# A nanobody against a DnaA N-terminal domain-containing protein

The target, a bacterial DnaA N-terminal domain-containing protein: MSSESSKGNNPVLWEKLLNELEDKLQLGLLDRLRRVAAYHFEGDILILEPGTDQDREYFKGKAINQTLRLFAEKVAKVEKVRID

The starting binder, a 122-residue nanobody: QVQLVESGGGLVQAGGSLRLSCAASGLTFSDNPSGWFRQAPGKEREFVAAILEGGSTRYADSVKGRFTISRDNSKNTQYLQMNSLKPEDTAVYYCAAEVVSPDGDIPPRPYWGQGTQVTVSS

Here is the predicted structure of the unmutated complex.
């Protein structure tokens, strides 16, 4: 689906993460990640700027944040996901 | 307690159409993202189409323009309308749903149907 190059610094790695979520039936995360305002891979941290305040609260939810971190660690080798 | 039951599969000639249905109990499609995946013999299961919580739809590139996902909330049923079918579409098609909490407090939980066979002859 659409390129994410203008939203962040590594479109190839970003699409790899999104495809893994799609493959593992993580549709709620996938939808919200595709509509982030921005993402950045900085060292071992993935930084997300959510598209809406509702999405921000969703990403900060304990279970979703843990799920997102596990996928990001698996695919992108980051240690943390920070929600701005 | 959650069940997803597919129907509508069958044998069809290339260029033909089929409509798959998936009736749900134990979850509500209007509240949860749902979709369709397929698995051809010897291949990994692949994404076909989804309806997300906000009602937006997504499609795999291989089916865009030919397949349409929809749902009927009064029947708690989702559909996959498959037009212009090709032999490459031959697969077992699985209904899938993800139960999510809107605030992210409960782990998302995927559910799968048993599958319905679609065979497209040339």

The site comprised a largely helical stretch of the target from N19 to R35, with L25 and Q26 in a loop, and a second patch between E57 and I64. Numbering is sequential along each chain, including the nanobody. All structures and binding effects here, however plausible, were computed rather than measured.

At the start, binder F37, A96, P110 and W112 gathered around target L25, while binder P33 lay against target L27. CDR2 faced the charged residues E22, D31, R32 and R34, and CDR3 reached across to target A63 and I64. A script chose the mutations, applying each set to the best design so far, the working design.

## Y111W

Checked in silico, Y111W looked like a downgrade. Binder Y111, in CDR3, had only grazed target L25, and with tryptophan there the complex could not be placed reliably. So marginal a contact did not explain the loss, and the tyrosine stayed.

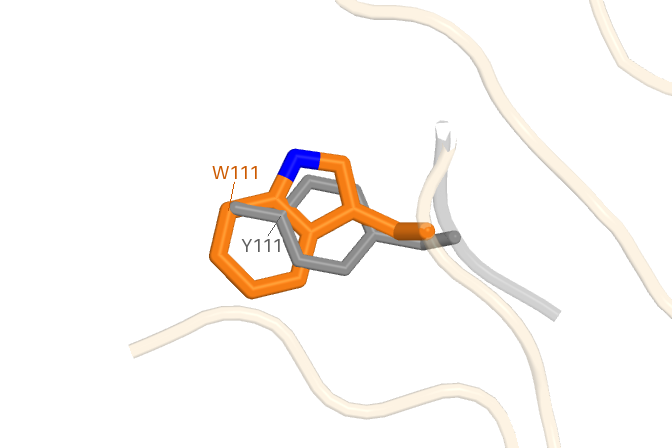
Y111W, with no target residue near enough to draw; close-ups show old side chains in gray, new ones in orange and target residues in blue. These views use one predicted model apiece and draw its polar contacts as dashes; some don't hold up in repeat predictions, and the text doesn't count them.

## S34G + G104R

For S34G + G104R, the predicted verdict was an equivalent binder. Binder position 34, in CDR1, just brushed target L27 either way. In CDR3, G104 had formed backbone-to-backbone hydrogen bonds with target A63 and I64. Arginine kept the A63 bond and lost that to I64, but hydrogen-bonded to the backbone of target E57 and lay against G61. The gains and losses may have cancelled, and neither mutation was kept.

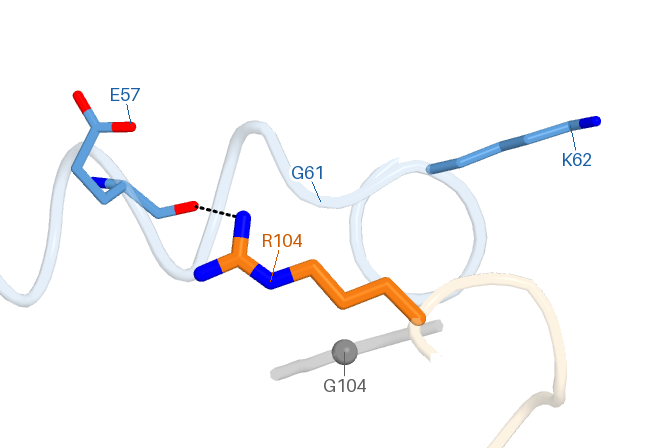
G104R with target E57, G61 and K62, the old binder laid onto the new pose.

## G104P + P110V

With G104P + P110V, predicted binding was diminished. The backbone bonds of binder G104 and the packing of P110 against target L25 gave way to an uncertain pose. Proline has no amide hydrogen to donate and restricts the backbone, which could have upset the pairing at 104, but this variant could not separate the two mutations.

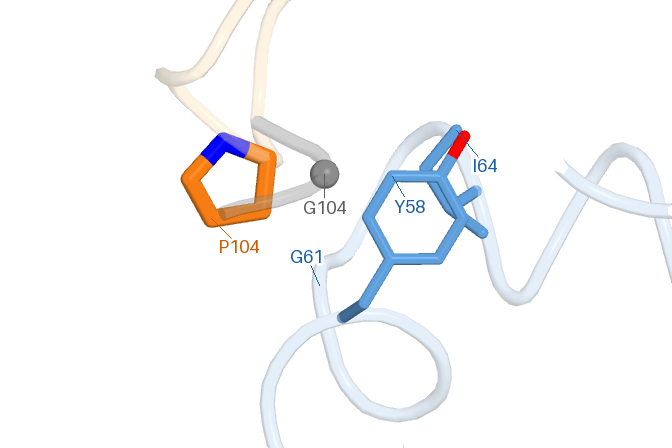
G104P with target Y58, G61 and I64.

## R58Q

R58Q seemed, in the model, to bind less strongly than the working design. Binder R58, in CDR2, had made a salt bridge with target E22 and rested against target R34 despite their like charges. Glutamine yielded no dependable pose. I would infer that the bridge was worth more than the nearby repulsion cost.

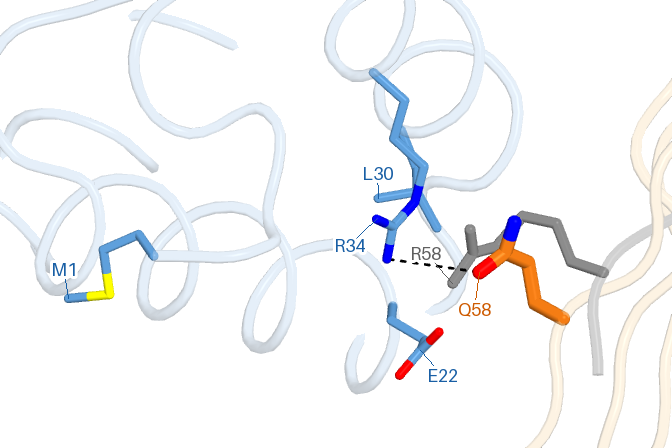
R58Q with target M1, E22, L30 and R34.

## S34L + E98M

By the model's reckoning, S34L + E98M was a weaker binder, with no well-defined pose. Binder E98, in CDR3, had lain against target Q26 and hydrogen-bonded to the backbone of L27 and G28, a job for which methionine is poorly equipped. That was a plausible cause, although leucine also added bulk at binder position 34, near target L27.

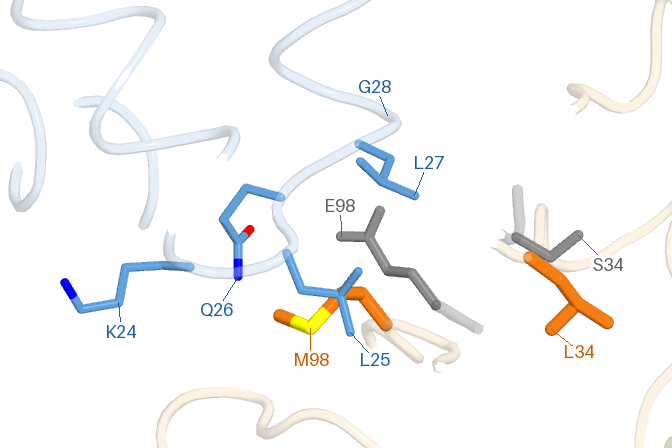
E98M and S34L with target K24 through G28, the variant laid onto the earlier design's pose.

## E53D + D103R

Modelled together, E53D + D103R appeared to enhance binding. At binder position 53, in CDR2, the shorter aspartate kept the salt bridge to target R32, though it now sat near the like-charged D31. Position 103, in CDR3, only skirted target E57, Y58 and G61 before and after, but swapping an acid for a base near E57 may have helped electrostatically. The contacts did not settle the credit. Both mutations entered the working design.

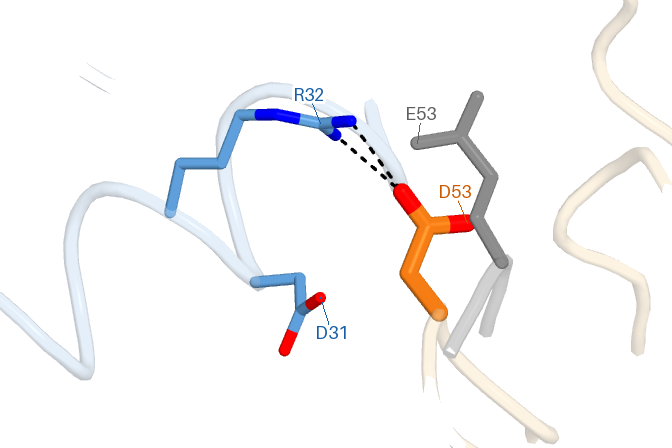
E53D with target D31 and R32.

## G104L

G104L came out of the calculation as a downgrade. Where binder G104 had paired with the backbone of target A63 and I64, leucine left the docking unresolved. Size alone was an unlikely reason, since arginine had been accommodated alongside S34G. Leucine, however, branches closer to the backbone and has no polar tip to make replacement bonds.

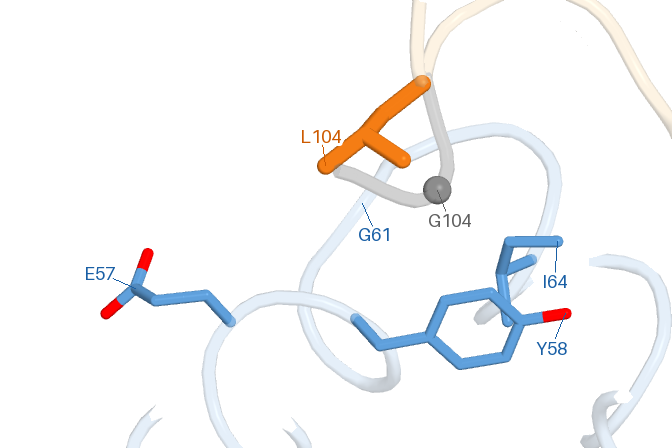
G104L with target E57, Y58, G61 and I64.

## Y111P

The computed verdict on Y111P was a severely impaired binder. The light touch of binder Y111 on target L25 again offered little explanation, and the variant had no trustworthy pose. With both tryptophan and proline faring poorly, the tyrosine may have been supporting the base of CDR3, between P110 and W112.

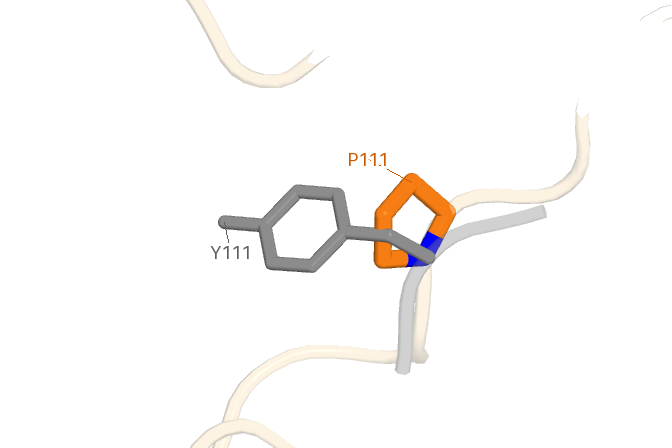
Y111P laid onto the earlier design's pose, with no target residue within drawing range.

## L52I + D53I

With L52I + D53I, predicted binding fell sharply and the pose became uncertain. Binder L52 had nestled against target L27 and D31, while D53 bridged to R32. Isoleucine at 53 removed that charge pairing and put a hydrocarbon beside charged target residues. This seemed the likelier culprit, but the altered branching at 52 could also have contributed.

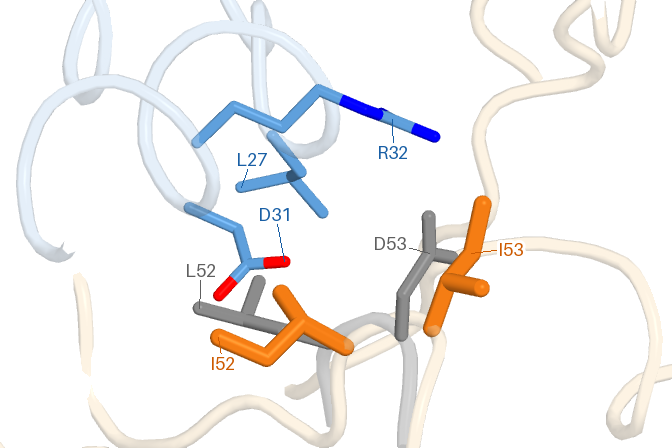
L52I and D53I with target L27, D31 and R32.

## G104F

G104F was predicted to bind far less strongly than the working design. No reliable arrangement replaced the glycine's backbone bonds to target A63 and I64. As with leucine, a bulky nonpolar group probably hindered the close approach of the two main chains without offering a hydrogen bond in return.

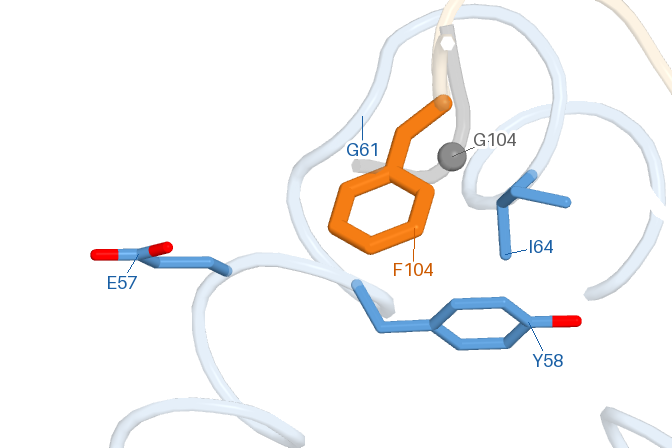
G104F with target E57, Y58, G61 and I64.

## L52Y

The model rated L52Y about as good a binder as the working design. Tyrosine met target L27 and D31 just as leucine had, while binder A50 lost its contact with L27. The position evidently had room for a ring but drew no net benefit from it, so leucine remained.

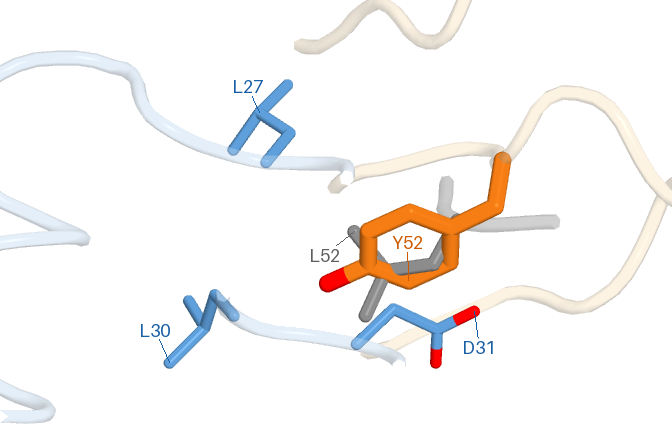
L52Y with target L27, L30 and D31.

## R103H + I106A

When R103H + I106A was modelled, binding appeared unaffected. Binder H103 lay against target E57 and hydrogen-bonded to it, where arginine had been only loosely associated. Binder position 106 stayed at the fringe of target A63, and P110 lost its contact with target L25. A new hydrogen bond thus came with no overall gain, and the pair was not retained.

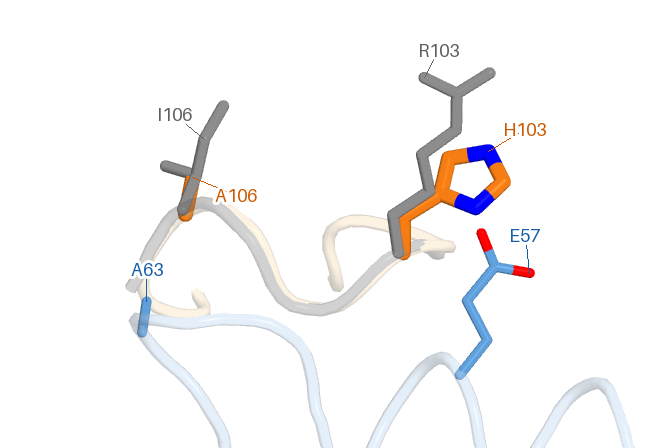
R103H and I106A with target E57 and A63.

## G104P

On its own, G104P looked like a large downgrade in silico. The glycine's pairing with target A63 and I64 again gave way to an ill-defined complex. Proline was therefore sufficient to do harm in this background, consistent with a need for a free amide or a flexible backbone at binder position 104.

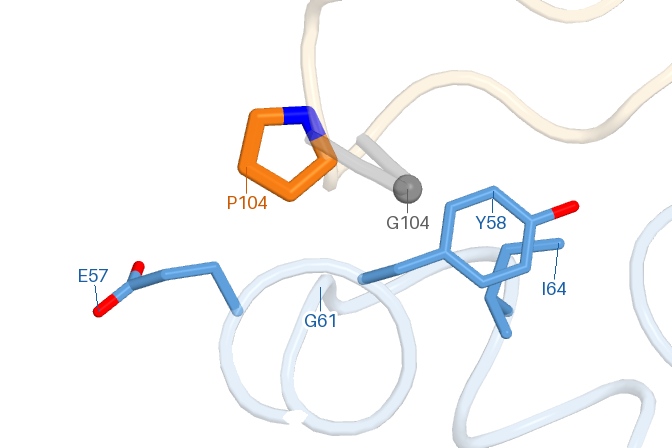
G104P with target E57, Y58, G61 and I64, the variant laid onto the earlier design's pose.

## V100L

For V100L, the prediction was a greatly improved binder. Binder V100, in CDR3, had hardly reached target G28 and Y58, whereas the longer leucine settled against G28. Glycine leaves a helix surface exposed, and leucine probably covered it more snugly. The gain came even though binder P110 lost contact with target L25. V100L joined the working design.

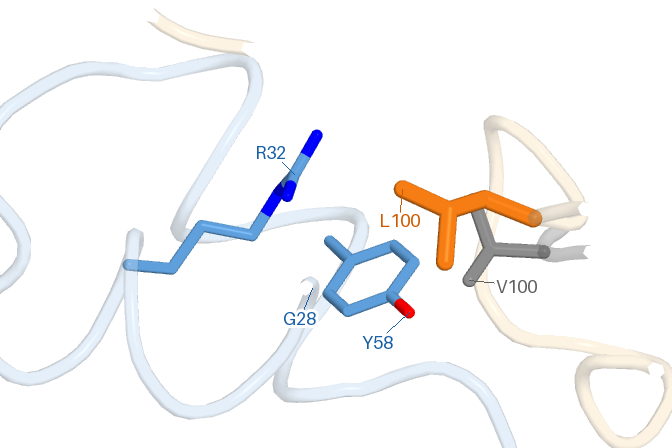
V100L with target G28, R32 and Y58.

## I106V

With I106V, computed binding was preserved. Both side chains merely skimmed target A63, and a new contact between binder L52 and target L30 brought no clear benefit. Together with the earlier alanine, this suggested that the side chain at 106 mattered little. Isoleucine stayed.

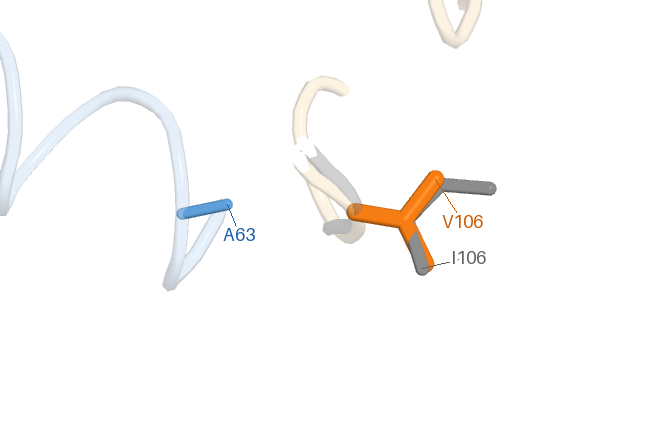
I106V with target A63.

## D53E

The reversion D53E seemed, by prediction, to bind much more weakly than the working design. Glutamate kept the salt bridge to target R32 and even escaped the like-charge approach to D31. However, binder G54 lost a backbone hydrogen bond to target D31, and binder L100 came off G28. The extra methylene probably shifted the fit, so in this background the acid's length mattered even with the bridge intact. Aspartate was retained.

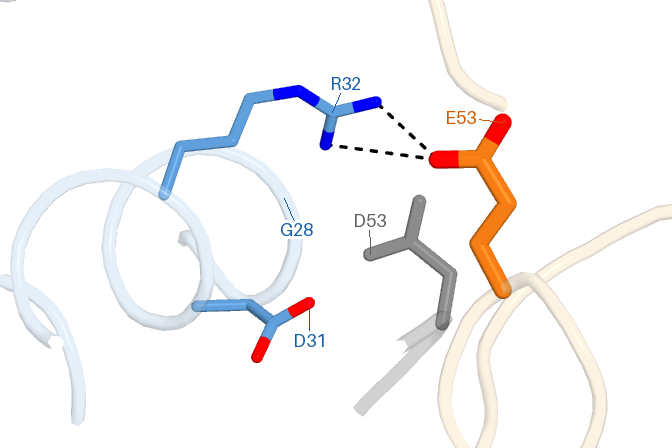
D53E with target G28, D31 and R32.

## G54S

By the model's estimate, G54S was a stronger binder. Serine kept the backbone hydrogen bond from this CDR2 position to target D31 and added another through its hydroxyl, a natural partner for a carboxylate. Binder D53 also gained a backbone bond to D31, L52 reached target L30, and R58 packed against target E22. CDR2 appeared to seat more closely as a whole, and the mutation was kept.

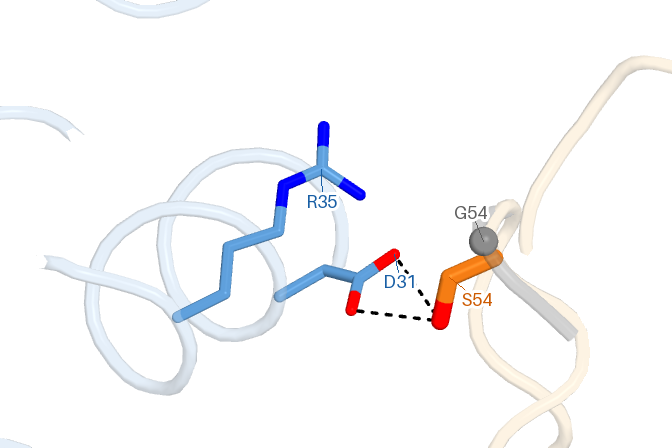
G54S with target D31 and R35.

## The resulting design

The best design overall carried E53D + G54S + V100L + D103R. It had a confidently modelled interface and was predicted to bind far better than the starting nanobody.

Its sequence: QVQLVESGGGLVQAGGSLRLSCAASGLTFSDNPSGWFRQAPGKEREFVAAILDSGSTRYADSVKGRFTISRDNSKNTQYLQMNSLKPEDTAVYYCAAEVLSPRGDIPPRPYWGQGTQVTVSS

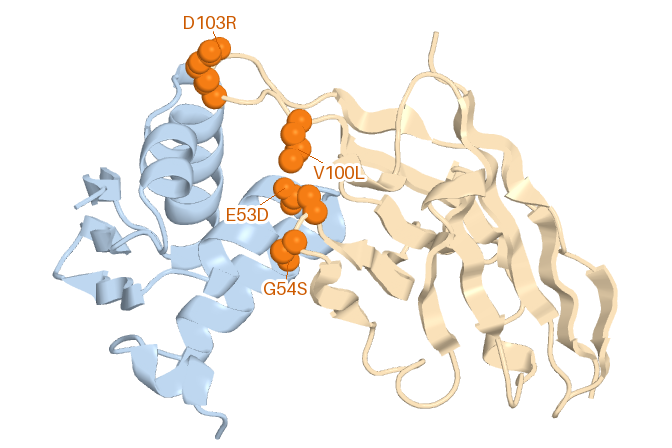
The whole final complex, with the target in pale blue, the binder in pale orange and side chains that differ from the start as orange spheres.

## What this target wants

The predictions favored a nonpolar surround for target L25 and L27, supplied by binder F37, A96 and W112 at the former and P33, A50 and L52 at the latter. Tyrosine served equally well at 52. Leucine at 100, covering target G28, was clearly preferred to valine. Nearby, E98 bonded to the target backbone, though its replacement was only tested in a pair.

On the charged face, the predictions favored arginine at binder 58 for target E22, a short acid at 53 for R32, and serine at 54 for D31. Like-charge neighbors were tolerated beside both salt bridges, while variants that removed either bridging charge or lengthened the acid fared worse.

At the second patch, they favored leaving the backbone of binder G104 free to pair with target K62 through I64, with P107 and P108 packed alongside. Positions 103 and 106 looked more permissive. The substitutions to avoid, on these predictions, were proline or bulky nonpolar residues at 104, and tryptophan or proline in place of Y111, however peripheral that tyrosine looked.